# Reading a minibinder's interface with a bacterial anti-sigma factor antagonist

The starting design is a helical minibinder of 75 residues that rests its first two helices against a largely helical patch on a bacterial anti-sigma factor antagonist. All structures and binding outcomes here are computed, not measured.

Target sequence: MAIKTTTLQSGKIGVIEVKGSLVGGEETDELRSAVADFVEQGNKKLIIDLAKVTYLNSTAIGVLVQAHTTYSKNKGHVKLCGINKSINNIFVITKLTMVFDVAETREDAIKTFEDGK

Starting binder: SEAEAKREAQKLFLKVIDETIENLLKGKFKFKSKKAEDAFFDAFVELLAVEGESAKIMNKAIKNFLKVAKEALVN

In silico complex, binder last:
Amino acid sequence: MAIKTTTLQSGKIGVIEVKGSLVGGEETDELRSAVADFVEQGNKKLIIDLAKVTYLNSTAIGVLVQAHTTYSKNKGHVKLCGINKSINNIFVITKLTMVFDVAETREDAIKTFEDGK
Amino acid sequence: SEAEAKREAQKLFLKVIDETIENLLKGKFKFKSKKAEDAFFDAFVELLAVEGESAKIMNKAIKNFLKVAKEALVN
């Protein structure tokens, strides 16, 4: 499975860990479904951990933007973490660094949620 | 059919996004102003946000993005 979900802090923080390449196939559909499940559960604080992701395509970027938009509309917040240099470059050039809240690590993302973000 | 329309819209959606990212990476876009640049990226984010939606929603977002991009870029 390319997607692994967990919860932290008694269900207050959702975590989706993604492994490999997000290229529009079954793994991208699994990510979309995991986000929808957390939203349905009323989750307001989501971390999508990309530390084990080597490559993203346009479909995957769309799913991440959609997750951000959906959470923002529901008064929640999505944090990304662990993006590699190649993915970061794409985010910079597309100005997605102005859209996404990106932390270095999962632990950093958790800490920012604890600090009121 | 609706399924065929969605497949065609998805193909066009991915093509527009892929070409836009490629051109951004190659430094091929020149914007008329900061306001035009902001409008371009706002429309691009709105386009990305409709991934996987109906053909009607995707095609509308594509048309809007292409219109904004045409107006924002120096020819």

From binder helix 1, L14 lies against target S58 and T59, I17 touches S58, D18 hydrogen-bonds to that serine, and L24 meets target I93 and T94. From helix 2, E37 forms a salt bridge with target K95, F41 covers target T94 and K95, and F44 also leans on T94. Binder V45 meets target V99, while L48 nestles among target I61, G62, V65 and L96. In the following loop, binder E51 pairs with target R32, touches T59 and G62, and makes a backbone hydrogen bond with Q66.

Each mutant is built on and compared with the incumbent, the best design so far.

## L25E

What would you expect from L25E in helix 1? Expect much stronger predicted binding. The leucine only grazes target N89 and I93, whereas the glutamate settles against I93. This position may suit a side chain with a nonpolar stem for the target and a charged tip for water. The mutant becomes the incumbent.

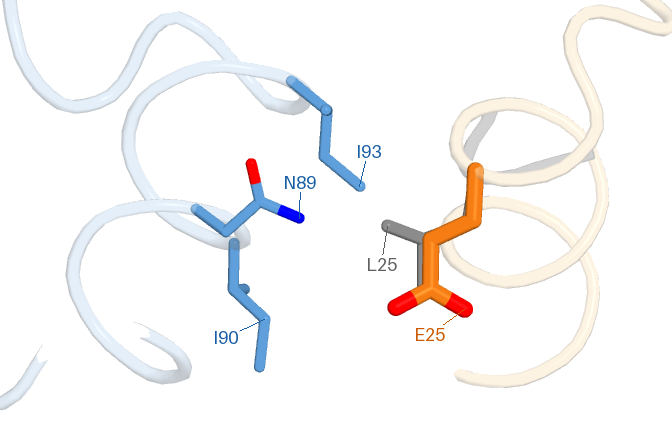
L25E beside target N89, I90 and I93, with the old side chain gray, the new one orange and target residues blue. These views use one predicted model apiece and draw its polar contacts as dashes; some don't hold up in repeat predictions, and the text doesn't count them.

## D18N

Does D18N strengthen or weaken the complex? It weakens it greatly in the prediction. Asparagine, like aspartate, hydrogen-bonds from helix 1 to target S58, so the contacts alone do not explain the drop. A charged carboxylate may be the better partner for the serine.

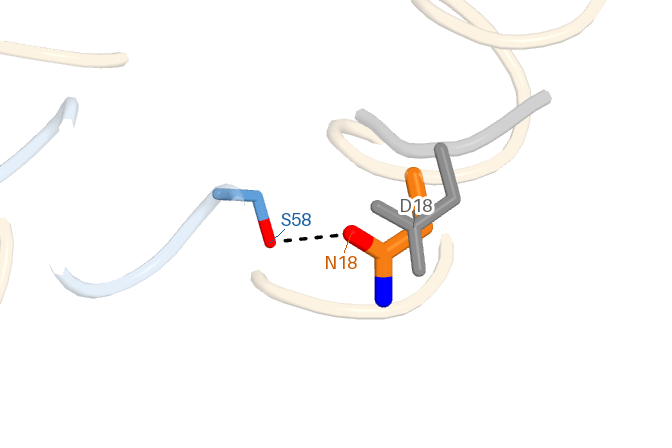
D18N next to target S58.

## D18S

True or false: with D18S, the binder falls behind the incumbent. True, it is predicted to bind far less well. Aspartate's hydrogen bond to target S58 gives way to a complex with no reliable placement. Serine can hydrogen-bond too, but probably lacks the necessary reach or charge.

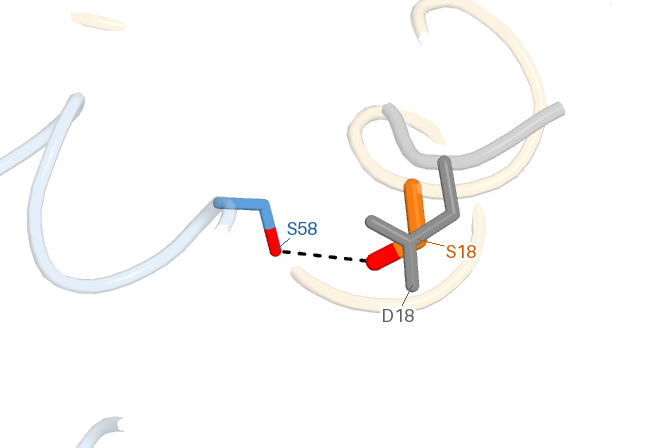
D18S with target S58.

## E25L and L73I

Would you judge the binder better or worse with E25L and L73I? Much worse, by prediction. Binder E25 rests on target I93, the loop residue L73 has no lasting contact, and the mutant's position is uncertain. Undoing L25E plausibly accounts for much of the loss, though L73I is not tested alone.

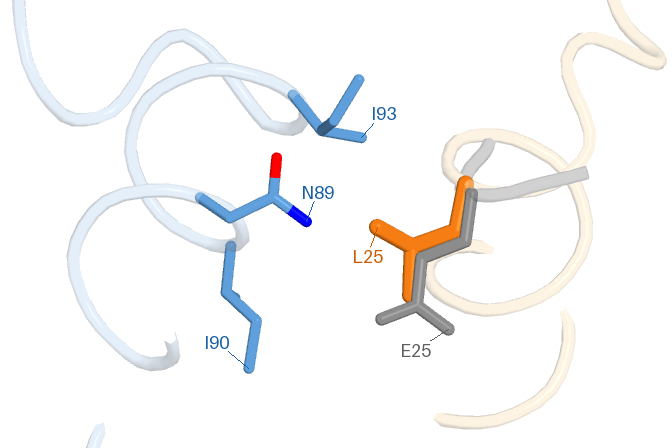
E25L near target N89, I90 and I93.

## E25L and E51Y

What should happen when E25L is combined with E51Y? Expect far weaker binding, with no dependable arrangement in the model. Tyrosine cannot reproduce the salt bridge from binder E51 to target R32. However, the return of leucine at position 25 is already unfavorable, so the loss cannot be pinned on tyrosine.

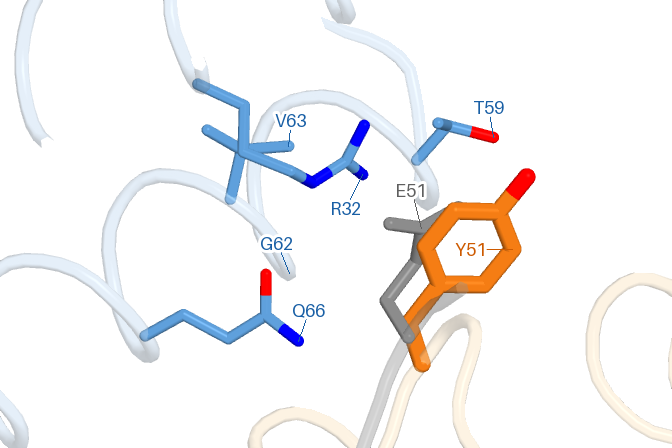
E51Y among target R32, T59, G62, V63 and Q66.

## D18L

Does D18L tighten or loosen the complex? It is predicted to loosen it sharply, leaving the binder's placement unresolved. A leucine side chain cannot hydrogen-bond to target S58. Asparagine, serine and leucine all lack aspartate's charge, which suggests that the carboxylate itself matters.

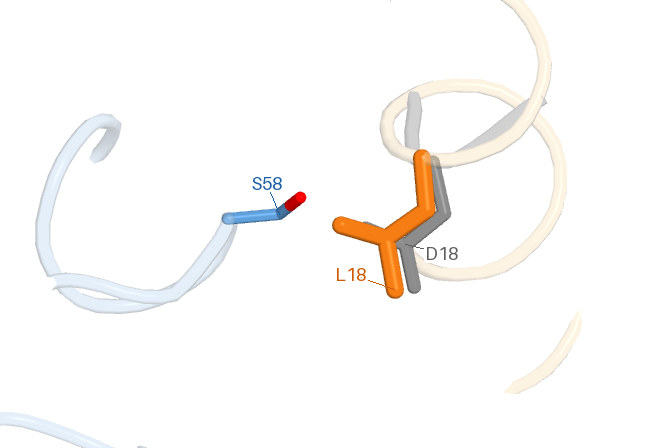
D18L by target S58, with the mutant laid onto the earlier design's pose.

## L48I

True or false: L48I costs the binder some of its grip. True, and the predicted cost is large. Leucine reaches from helix 2 to target I61, G62, V65 and L96, while the isoleucine mutant finds no convincing fit. The two are equally large, but isoleucine branches nearer the backbone, so shape probably counts here.

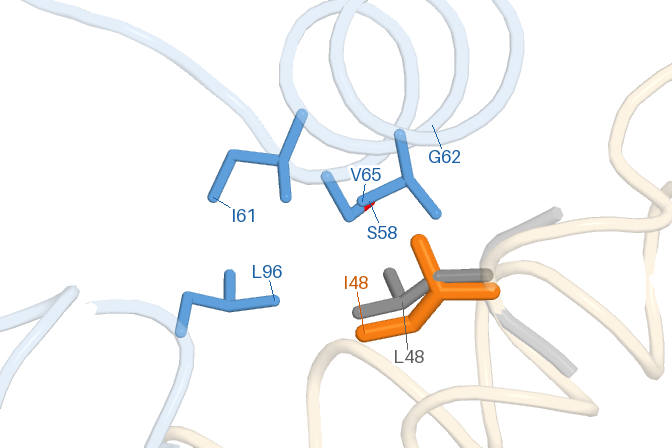
L48I amid target S58, I61, G62, V65 and L96.

## A55P

Does A55P make a better or a worse binder? A worse one, as modelled. Neither residue holds a contact with the target from this spot in helix 3. The effect may be indirect, since proline restricts the backbone and could disturb the nearby loop carrying binder E51.

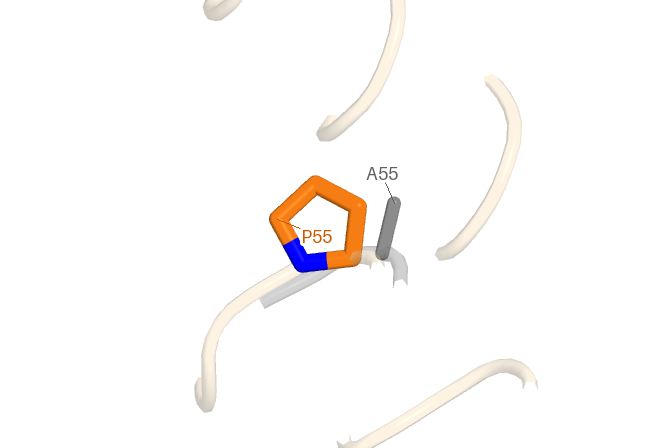
A55P, with no target residue close enough to draw.

## F41A

What would you anticipate from F41A? Much weaker computed binding. Phenylalanine spreads from helix 2 across target T94 and K95, and with alanine the binder cannot be placed reliably. A methyl group presumably leaves bare the threonine and the lysine stem that the ring covers.

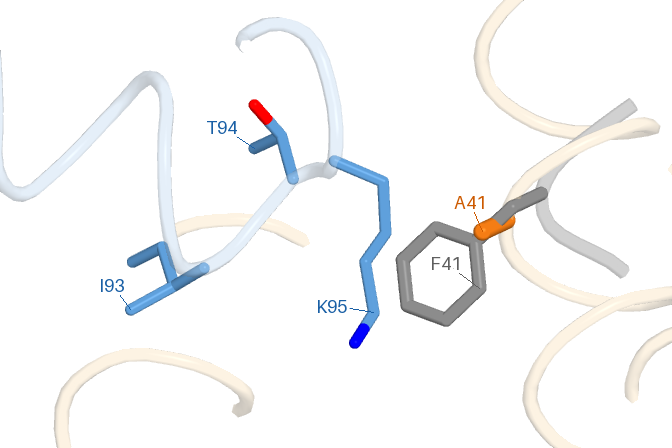
F41A facing target I93, T94 and K95.

## I21T

Is the complex stronger or weaker with I21T? Far weaker, in the prediction, and of uncertain geometry. This helix 1 isoleucine only brushes target S58, I61, I93 and T94, so its contacts understate its importance. It may complete a nonpolar cluster where a smaller side chain bearing a hydroxyl fits poorly.

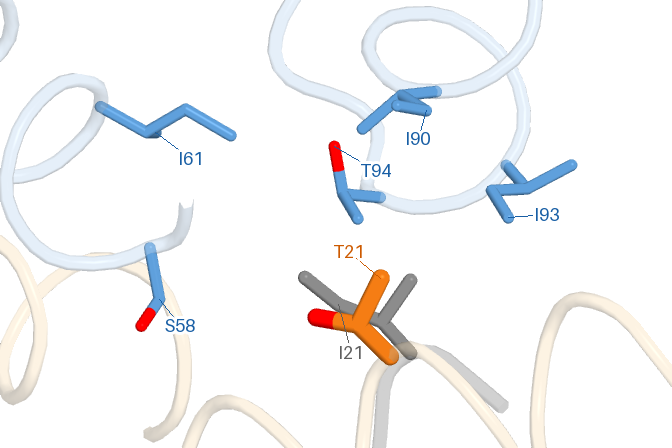
I21T among target S58, I61, I90, I93 and T94.

## I17V and D42K

True or false: with I17V and D42K, the binder does less well than the incumbent. False, it is predicted to bind better. Valine keeps isoleucine's contact with target S58, position 42 in helix 2 has no persistent partner before or after, and binder L48 loses touch with target G62. These contacts do not explain the gain, and neither substitution can be credited alone. Both join L25E in the incumbent.

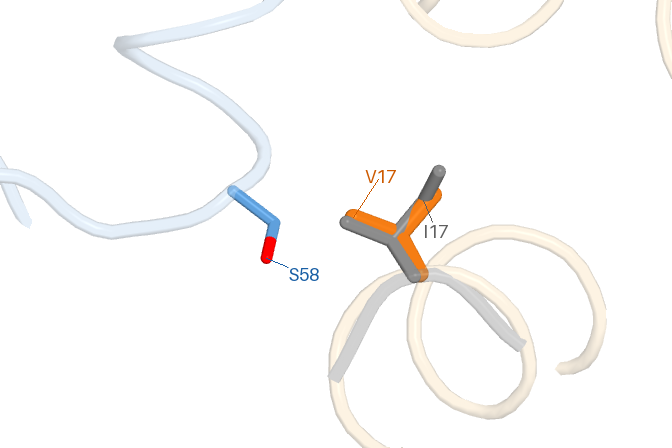
I17V beside target S58.

## A3E and E19K

How would you rate a mutant carrying A3E and E19K, better or worse? Neither, as predicted binding stays comparable. Both helix 1 positions lack a regular target contact before and after, which may be why their charges can change. The pair is not carried forward.

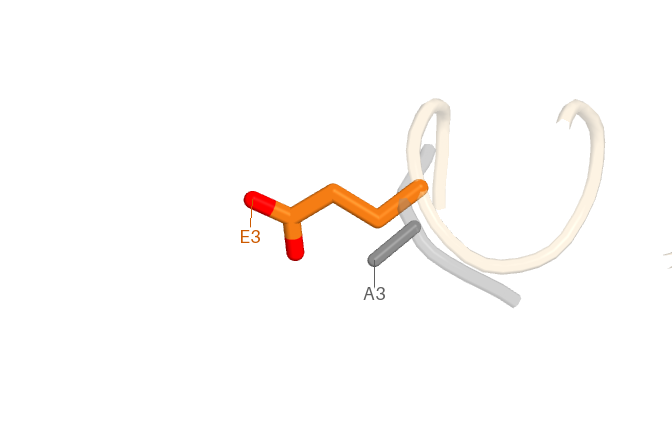
A3E, with no target residue within drawing distance.

## F41Q

What would you expect if F41Q were applied? Expect a steep fall in modelled binding. Glutamine still touches target K95, but trades the ring's packing against target T94 for a hydrogen bond to its backbone. Together with F41A, this suggests that broad nonpolar coverage is worth more here than an added polar bond.

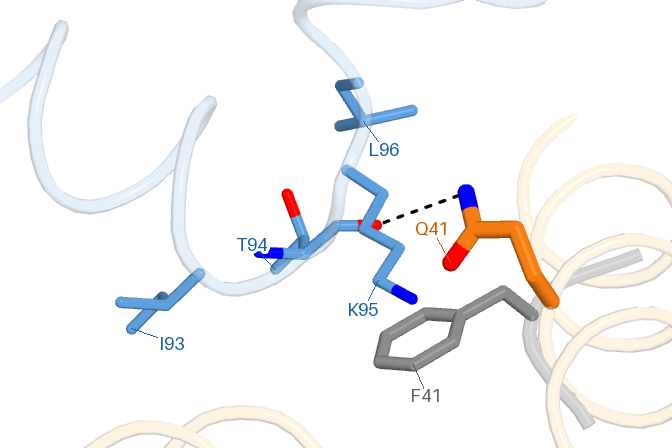
F41Q alongside target I93, T94, K95 and L96.

## F13W

Does F13W strengthen or weaken the complex? It strengthens the predicted complex. Phenylalanine makes no sustained contact from this helix 1 position, whereas tryptophan lies against target S58 and T59. Binder E25 also gains contact with target I90. The larger ring likely spans a gap that the smaller one cannot, and F13W enters the incumbent.

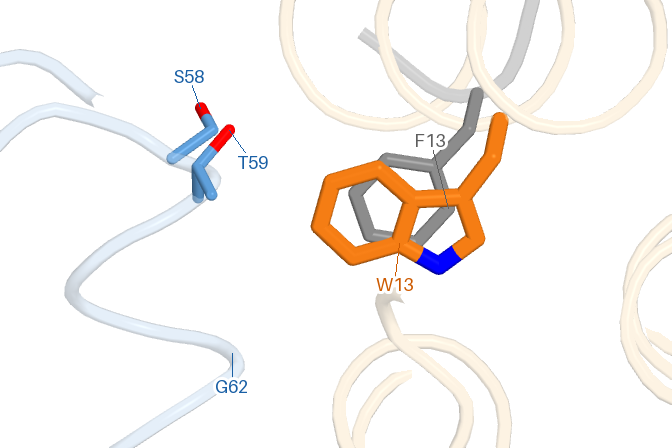
F13W near target S58, T59 and G62.

## F44Y and A49L

True or false: F44Y with A49L leaves the binder behind the incumbent. True, it is computed to bind much less well. Tyrosine retains the contact with target T94. Leucine keeps alanine's backbone hydrogen bond to target Q66 and adds packing against V65, Q66 and T69, while binder E25 loses target I90. A buried hydroxyl or a crowding leucine could be responsible, but the two helix 2 substitutions are not separated.

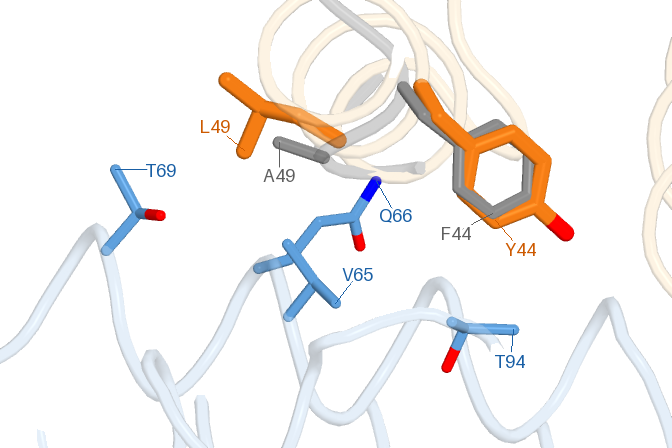
A49L and F44Y with target V65, Q66, T69 and T94.

## V45A

Would you call the binder better or worse with V45A? Neither, since the prediction is about the same. Valine rests on target V99, while alanine merely skims target V65. This helix 2 contact appears dispensable, though the incumbent keeps its valine.

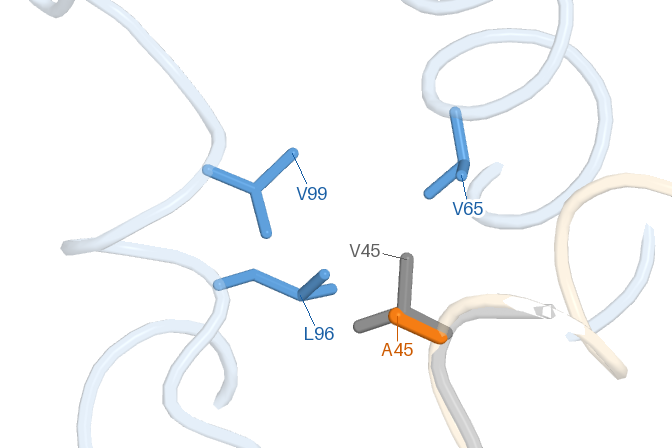
V45A opposite target V65, L96 and V99.

## L24T

What is likely to follow from L24T? Much weaker predicted binding. Leucine spans target I93 and T94 from helix 1, but threonine reaches only I93. As at binder position 21, a shorter and more polar side chain seems ill suited to this surface.

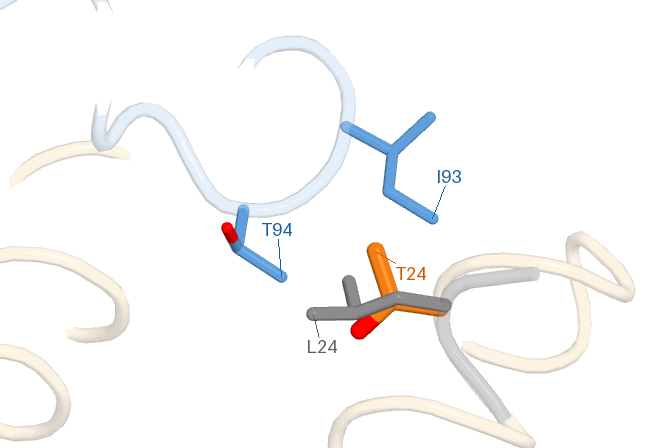
L24T against target I93 and T94.

## E51F and E53K

Do E51F and E53K strengthen or weaken the complex? They do neither appreciably, as modelled. Phenylalanine gives up the salt bridge to target R32 and the contact with G62, keeps T59 and the backbone hydrogen bond to Q66, and gains V63. Binder position 53, in the same loop, only grazes target Q66 either way. New packing may offset the lost charge pair, although E53K could also contribute. The incumbent stands.

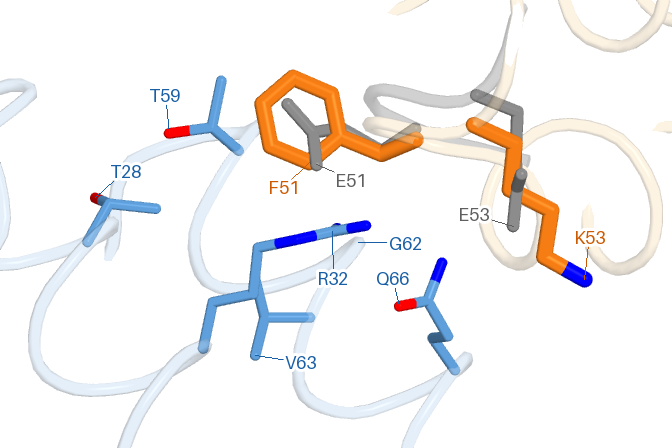
E51F and E53K with target T28, R32, T59, G62, V63 and Q66.

## What this target wants from a binder

The best design overall carries F13W, I17V, L25E and D42K. Its interface is confidently modelled, and it is predicted to bind far better than the start.

Final binder: SEAEAKREAQKLWLKVVDETIENLEKGKFKFKSKKAEDAFFKAFVELLAVEGESAKIMNKAIKNFLKVAKEALVN

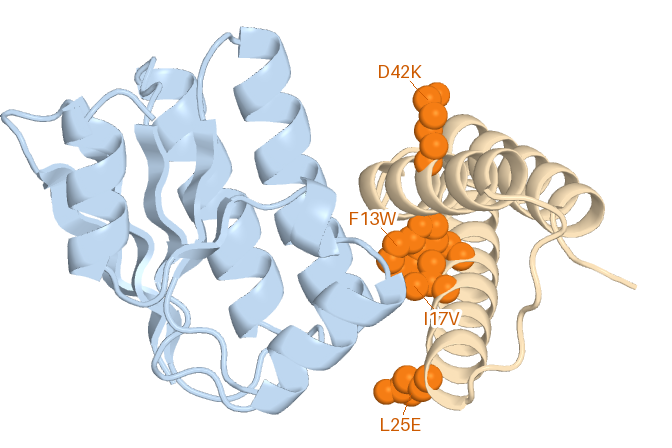
The whole final complex, with the target pale blue, the binder pale orange and side chains that differ from the start as orange spheres.

Around target S58 and T59, the predictions favor aspartate at binder position 18 and tryptophan at 13. Along target I90 to K95, they favor nonpolar bulk from binder I21 and L24, the ring of F41, and glutamate over leucine at 25. The patch formed by target I61, V65 and L96 prefers leucine to isoleucine at binder position 48. Binder E37 and F44 keep their contacts but are never tested alone, and V17 and K42 are supported only as a pair.

The predictions leave room for alanine at binder position 45 and for the paired changes at 3 and 19 or at 51 and 53. They argue against removing the charge at 18, putting smaller or more polar side chains at 21, 24 or 41, placing proline at 55, and combining tyrosine at 44 with leucine at 49.